# Designing a minibinder against the arginine decarboxylase AaxB

How can a small protein grip a surface that mixes exposed backbone, greasy side chains and charges of both signs? That is the problem posed by this site on AaxB, a bacterial pyruvoyl-dependent arginine decarboxylase, where a strand runs beside a helix.

Target sequence: MLFNTPDIYTLVSGISEGTSRLNAFDIAILNAGVGNTNLIKLSSILPPNTKFVNKIDYRRGSLVPIAYGSIVSDRKNETIAASVAIGITEEDGFGVIMEYSGVCTAEEARITVSKMAEDAIKHRKMVLKEIKSIAVEHKVENMGCAFCGVPMWYSEKL

Starting binder, 94 residues: MEKLFEELKKLFSMENKAEQAKAAKSLFKKLKKQAEKIGDDSVPVKFSKKASTLKVGSFKLTHDKNGLWIYNKKTGISYIKSEEGFQELYDALN

Backbone model:
């Protein structure tokens, strides 16, 4: 199934209101551009030699390698946030992806998750080249979701 | 403008955060002046010394505890030391 390592990636986000917890998540990933795919959740590794792209257009039903964070809440007026950060190393673009989601603002999530990514590179005793991060927040109306992810793909399938 | 972007790249490469913060404030003032020449409504500009931020169009540059950031409001993506971040900001100002 995953016999090839992805060579491109992007960052996506989505927020939603839905009729149930799963419906809210479904709509959030639709709004993030990955909702008509099956998400194969990766733990934390951005492969070396990957290229950042602005957008990936997936065929419906694709099996999409992705690291992501999300939160669903039914507490009216609660501000929820999701975030991801990629700490990318100097050597060959190997990176570590962290996610942080919670009851907070997008700025709080962004700061926290970026520190987590920095720490992940430090723990590996590697040299951090750059961080890319995305965060989103949503004020819950009835059943809200916030989602951020690093979906990956294969340049040959574009 | 290219000279200011080279200064910004050097700033993002600084490891000493206190020196980076001092240099960031000076450079943000220079960038503010250059951005104001572009236009009024299409590239709104606001510098906050207290918050160590410069807002230029859809971009927000910030120096905080975690370093020096470029944020693009249109994409939601934040960058530290990223060539893509520099290029997006450069394109928006040129």
């Amino acid at each position: 199934m995953l016999f090839n390592t992805p060579d491109i990636y992007t960052l996506v986000s989505g927020i939603s209101e839905g009729t149930s917890r799963l419906n809210a998540f479904d709509i959030a990933i639709l709004n993030a551009g990955v909702g008509n795919t099956n998400l194969i959740k990766l733990s934390s590794i951005l492969p070396p030699n990957t290229k950042f792209v602005n957008k990936i257009d997936y065929r419906r039903g694709s099996l999409v390698p992705i690291a992501y964070g999300s939160i669903v809440s039914d507490r009216k007026n609660e501000t929820i946030a999701a975030s991801v950060a990629i700490g990318i190393t100097e050597e060959d673009g190997f990176g570590v992806i962290m996610e942080y989601s919670g009851v907070c603002t997008a700025e709080e999530a962004r700061i926290t998750v970026s520190k987590m990514a920095e720490d992940a590179i430090k723990h590996r005793k590697m040299v951090l080249k750059e961080i890319k991060s995305i965060a989103v927040e949503h004020k819950v109306e009835n059943m809200g979701c916030a989602f951020c992810g690093v979906p990956m793909w294969y340049s040959e399938k574009l | 403008m290219e000279k200011l972007f080279e200064e910004l790249k050097k700033l993002f490469s600084m490891e000493n955060k206190a020196e980076q913060a001092k240099a960031a404030k000076s450079l943000f003032k220079k960038l503010k002046k250059q951005a104001e020449k572009i236009g009024d409504d299409s590239v709104p500009v606001k510098f906050s010394k207290k918050a160590s931020t410069l807002k230029v169009g859809s971009f927000k540059l910030t120096h905080d505890k975690n370093g020096l950031w470029i944020y693009n409001k249109k994409t939601g993506i934040s960058y530290i030391k990223s060539e893509e971040g520099f290029q997006e900001l450069y394109d928006a100002l040129n």

Every structure here, and every rise, fall or tie in binding, is a computational estimate rather than a measurement. Each trial makes substitutions in the binder and compares the result with the reference, the best design so far.

## 1. S82R + E84L

Binder loop residue S82 hydrogen-bonds to target E130. Helical E84 sits near that same acid, rests on target F52 and forms a salt bridge with target K132. Assume S82R + E84L is introduced: does binding drop?

Prediction: Yes, sharply. No reliable pose emerges. Leucine cannot form the salt bridge, and arginine may be too long to replace serine, so either could be responsible.

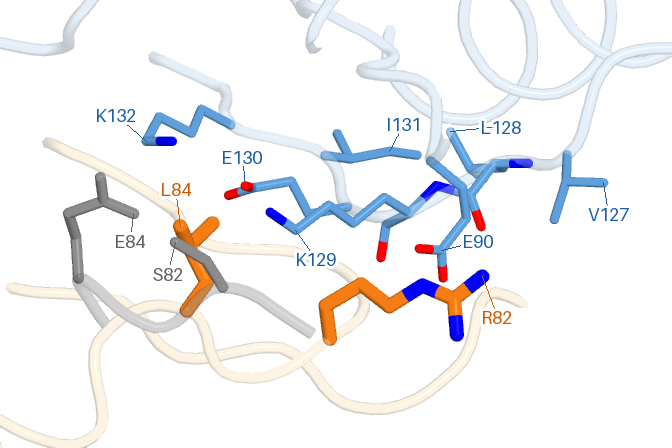
S82R + E84L overlaid on the reference pose near target E130 and K132, with old side chains gray, new ones orange and target residues blue. Dashes in these pictures mark polar contacts in a single prediction; the text counts only contacts that most of the models share.

## 2. S52N + T53V

Binder S52 and T53, in strand 2, make no lasting target contact. What happens to binding with S52N + T53V?

Prediction: It stays about level, and the reference stands. Neither new side chain engages the target, which probably explains the tolerance, although binder E84 loses its packing on target F52.

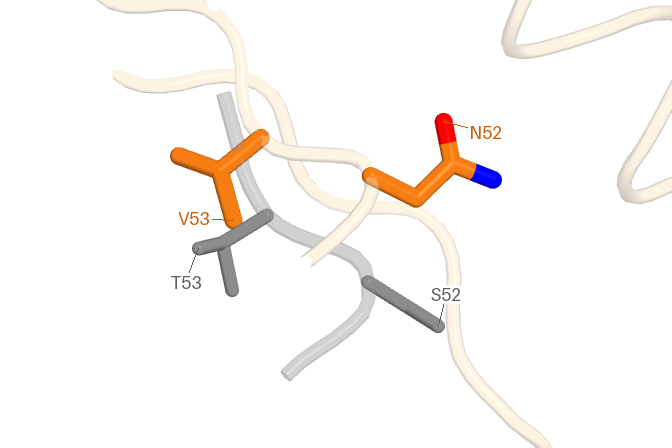
S52N + T53V, with no target residue close enough to draw.

## 3. N66Q + G76V + S82T

Binder loop residue N66 has no steady contact, G76 in strand 5 grazes target S133, I134 and A135, and S82 bonds to target E130. If N66Q + G76V + S82T were the only difference from the reference, would binding remain the same?

Prediction: No, it would fall steeply. The binder's placement becomes uncertain. Branched valine and threonine might crowd places that held smaller residues, but the three effects cannot be separated.

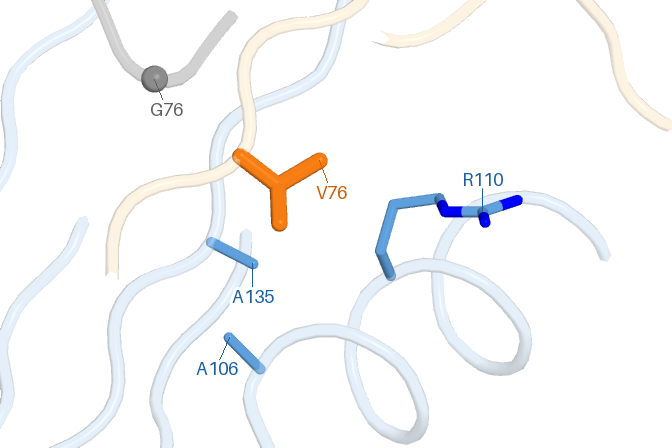
G76V with target A106, R110 and A135.

## 4. S78G + Y79F + E84P

In binder strand 5, S78 pairs backbone to backbone with target S133, and Y79 leans on target K132, the salt-bridge partner of binder E84. Is binding preserved with S78G + Y79F + E84P?

Prediction: No, it is greatly reduced, with no dependable pose. Glycine may loosen the pairing strand, while proline removes a charge and could distort the helix.

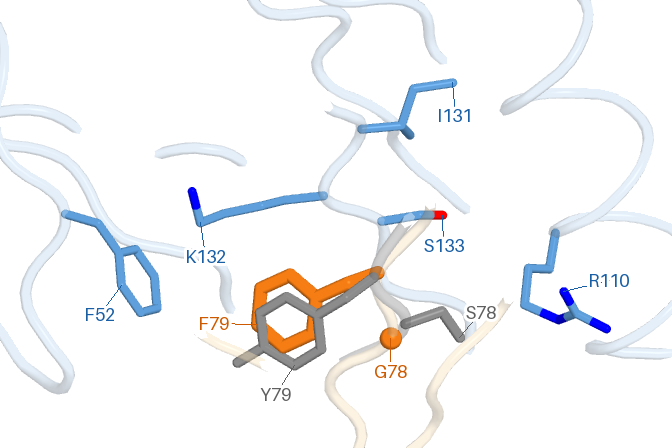
S78G + Y79F overlaid on the reference pose near target K132 and S133.

## 5. K60N + T75F

Binder K60, in strand 3, has no steady target partner, and loop residue T75 only brushes target I134. Rank K60N + T75F against the reference: which binds more strongly?

Prediction: The reference, by far. The variant finds no convincing pose, a result that such sparse original contacts do not explain.

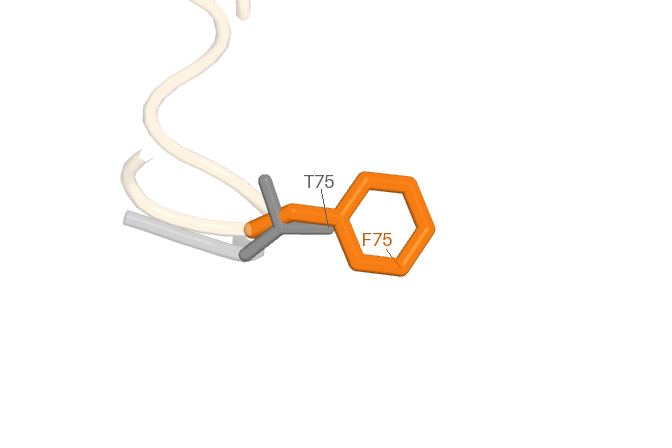
T75F, with no target residue near enough to show.

## 6. S78P + E84D

Binder S78 bonds to the backbone of target S133, and E84 reaches target F52 and K132. How does S78P + E84D stack up against the reference?

Prediction: Far behind, without a trustworthy pose. Proline lacks a backbone NH and fits strands poorly, so it plausibly disrupts pairing. Aspartate keeps the charge but may lack the reach.

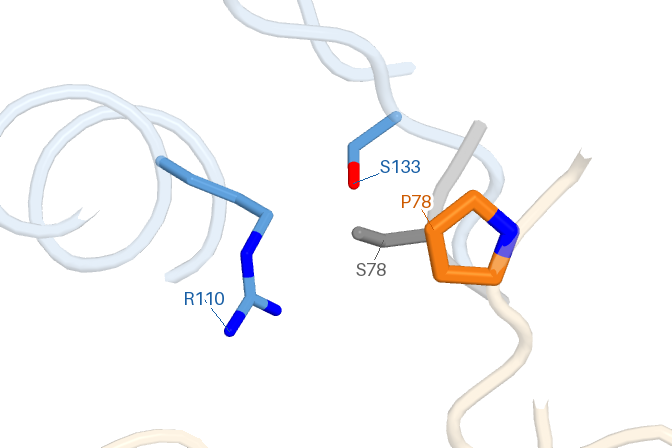
S78P with target R110 and S133.

## 7. S78D + Y79H

Binder S78 and Y79 lie along the target strand at S133 and K132. Assume S78D + Y79H is introduced: does binding drop?

Prediction: Yes, it drops, and the pose is uncertain. Aspartate's low preference for strands may contribute, though histidine's share is unknown.

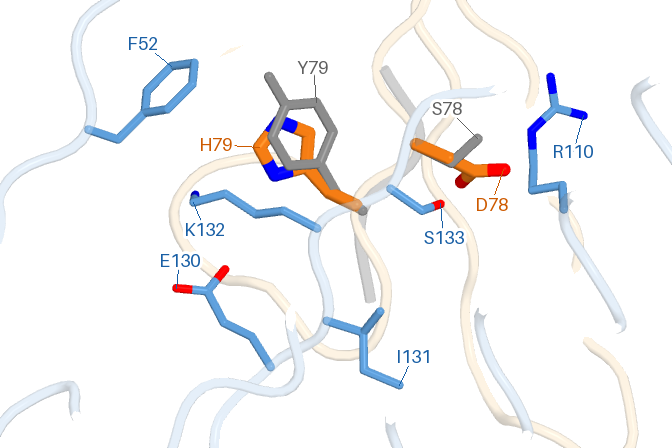
S78D + Y79H with target R110, K132 and S133.

## 8. Y79A + I80L

Binder Y79 packs against target K132. Next along the strand, I80 both packs against target I131 and hydrogen-bonds to its backbone. What happens to binding with Y79A + I80L?

Prediction: It holds roughly steady, so the reference stays. A79 and L80 retain those contacts, although binder W69 and E84 lose their packing on target R110 and F52, respectively. The tyrosine ring seems dispensable here, perhaps because the backbone pairing survives.

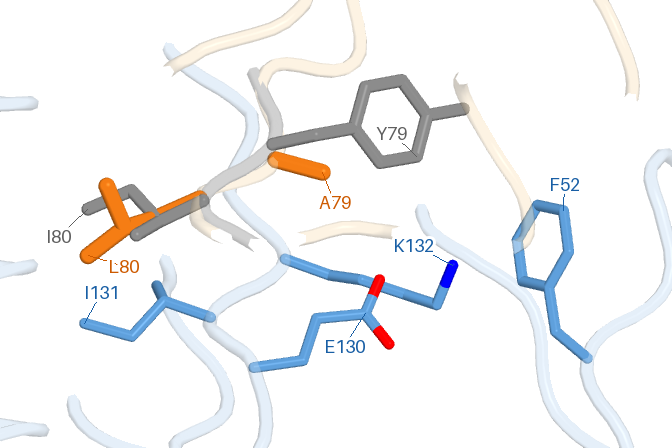
Y79A + I80L with target I131 and K132.

## 9. S52N + K65E + G76M

Binder S52 and loop residue K65 have no steady contacts, while G76 skims target S133 to A135. If S52N + K65E + G76M were the only difference, would binding remain the same?

Prediction: No, it would increase, and this variant becomes the reference. M76 packs on target I134, E65 grazes target I111, and N52 stays uninvolved. Elsewhere, binder D64 gains a salt bridge with target R110 and binder K81 bonds to the backbone of target L128, while binder E84 slips off target F52.

Flexible, nonpolar methionine plausibly covers surface that glycine left bare. Removing a positive charge near target R110 may also help, and neither effect is isolated.

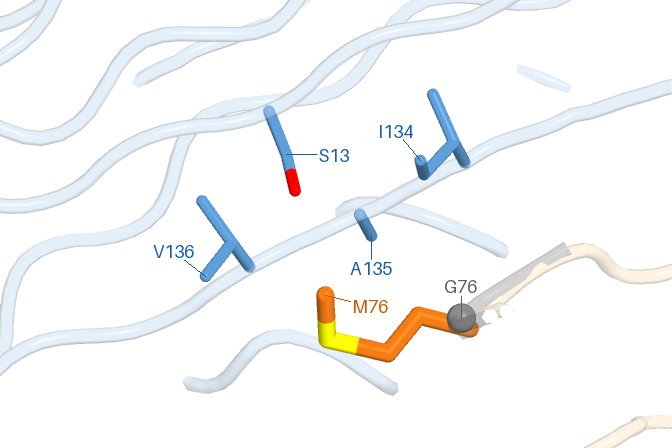
G76M with target S13, I134, A135 and V136.

## 10. N66Q + M76Y

Binder N66 now lightly touches target R110, I111 and K115, and M76 rests on target I134. Is binding preserved with N66Q + M76Y?

Prediction: No, it is heavily reduced, and no reliable pose remains. A rigid ring may fit less easily than methionine. However, N66Q also appears in trial 3, so the longer amide could account for both losses.

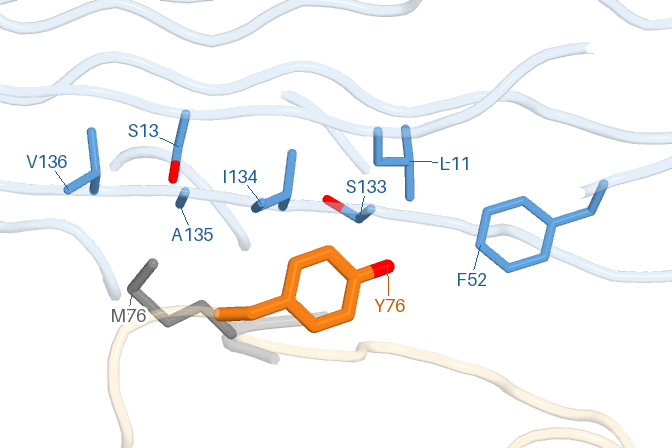
M76Y with target L11, F52, I134 and V136.

## 11. E65L + W69F + I80R

Binder E65 grazes target I111, W69 in strand 4 packs on target R110, and I80 pairs with and packs on target I131. Rank E65L + W69F + I80R against the reference: which binds more strongly?

Prediction: The variant appears stronger and becomes the reference. R80 keeps both contacts with target I131 and adds a salt bridge to target E118. Arginine seems suited here because its hydrocarbon stem can pack while its charged tip reaches the helix.

L65 has no steady contact, and F69 only brushes target R110 and S114. Binder N66 now packs on target I111 and bonds to its backbone. Against these gains, binder D64 lies near like-charged target E107, binder S78 stops packing on target R110, and binder K81 loses its backbone bond. The credit belongs to the combination.

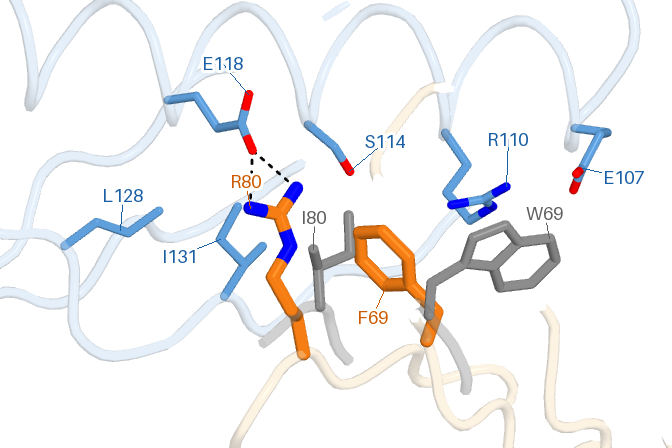
W69F + I80R with target R110, S114, E118 and I131.

## 12. K17M + I77V + K81V

Binder K17, in helix 2, has no steady contact. I77 in strand 5 nestles against target L11 and F52, and loop residue K81 skims target K129 and E130. How does K17M + I77V + K81V stack up against the reference?

Prediction: Far behind, with no credible pose. Valine at 77 may underfill the hydrophobic contact, and losing lysine near target E130 could add to the cost.

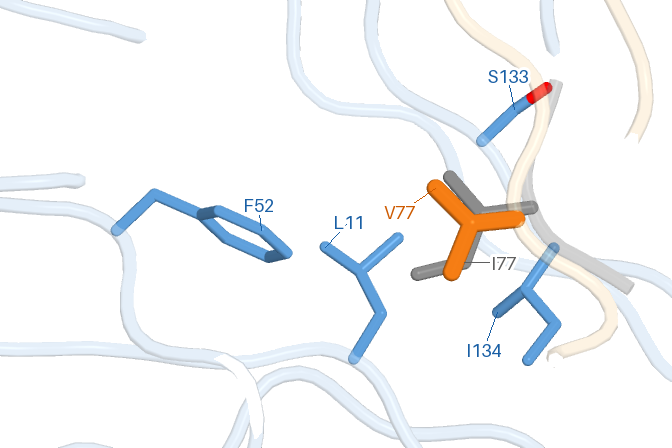
I77V overlaid on the reference pose beside target L11 and F52.

## 13. F69L + Y79R + R80L

Binder F69 brushes the target helix, Y79 lies on target K132, and R80 engages target I131 and E118. Assume F69L + Y79R + R80L is introduced: does binding drop?

Prediction: Yes, severely, and the pose is unresolved. Leucine at 80 is tolerated in trial 8, but here it removes a salt bridge. Arginine at 79 may also repel target K132, and leucine at 69 offers less packing surface.

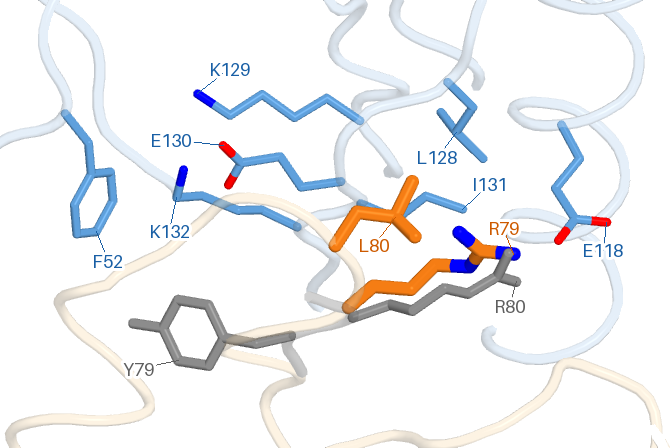
Y79R + R80L overlaid on the reference pose near target E118, I131 and K132.

## 14. K17L + S78T

Binder K17 has no lasting target contact, and S78 pairs with target S133. What happens to binding with K17L + S78T?

Prediction: It decreases. T78 keeps the pairing and packs on target R110, while L17 remains uninvolved. Binder N66 shifts its packing from target I111 to K115, and binder F69 settles on target S114, but binder E84 stops packing on target F52 and K132. The extra methyl may nudge the interface out of position, though an indirect effect of K17L is possible.

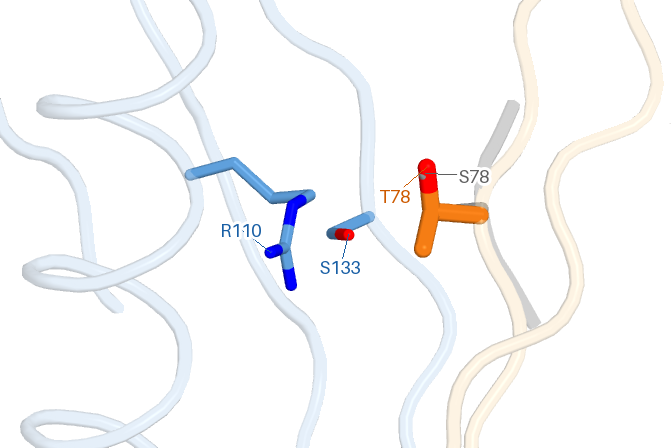
S78T with target R110 and S133.

## 15. T62S + F69W

Binder T62, in strand 3, has no steady contact, and F69 only skims target R110 and S114. If T62S + F69W were the only difference, would binding remain the same?

Prediction: No, it would increase, making this the reference. W69 packs on target R110, S114 and I131, while S62 has no steady contact. The larger ring probably spans the space between target helix and strand, though S62 could help indirectly. This suggests that trial 11 gains despite W69F.

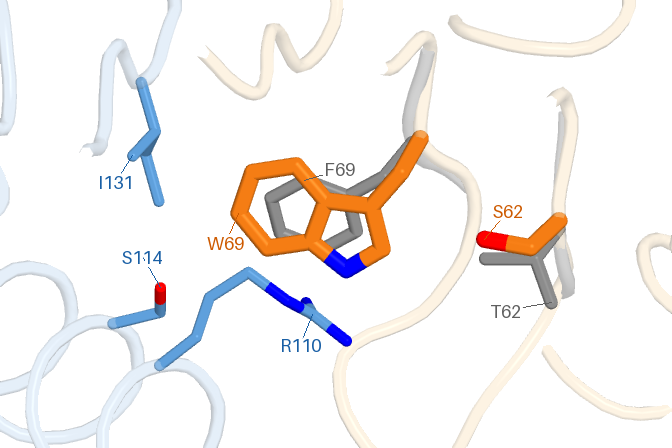
T62S + F69W with target R110, S114 and I131.

## What the target wants

The best design comes from trial 15. It carries S52N, T62S, K65L, G76M and I80R, has a confidently modelled interface, and is predicted to bind far better than the start.

Final binder: MEKLFEELKKLFSMENKAEQAKAAKSLFKKLKKQAEKIGDDSVPVKFSKKANTLKVGSFKLSHDLNGLWIYNKKTMISYRKSEEGFQELYDALN

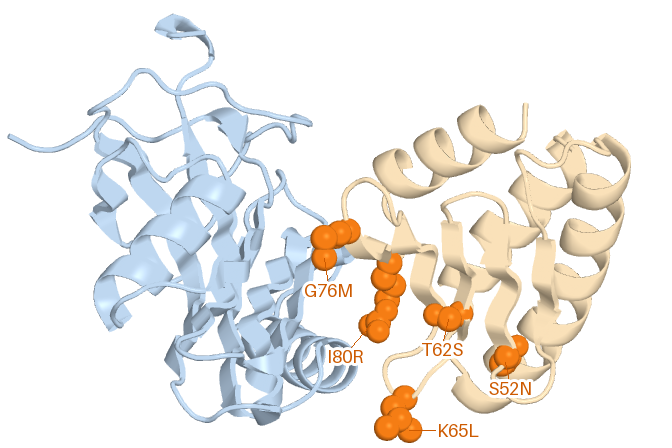
The final complex, with the target pale blue, the binder pale orange and side chains that differ from the start as orange spheres.

The predictions favor a binder strand that pairs with the target's backbone, through binder S78 to target S133 and binder R80 to target I131. At one end they favor nonpolar side chains: methionine at 76 against target I134 and V136, and isoleucine at 77 against target L11 and F52. Position 79 can reach target K132 with either tyrosine or alanine.

Toward the target helix, they favor a broad tryptophan at binder 69, asparagine at 66 against target I111, and opposite charges pairing binder D64 with target R110 and binder R80 with target E118. Binder S82 and E84 complete the interface at target E130 and K132.

The predictions argue against replacing binder N66, I77, S78, S82 or E84, against proline in the pairing strand, and against valine or tyrosine at 76. Each of these warnings rests on combined substitutions, so none is established on its own.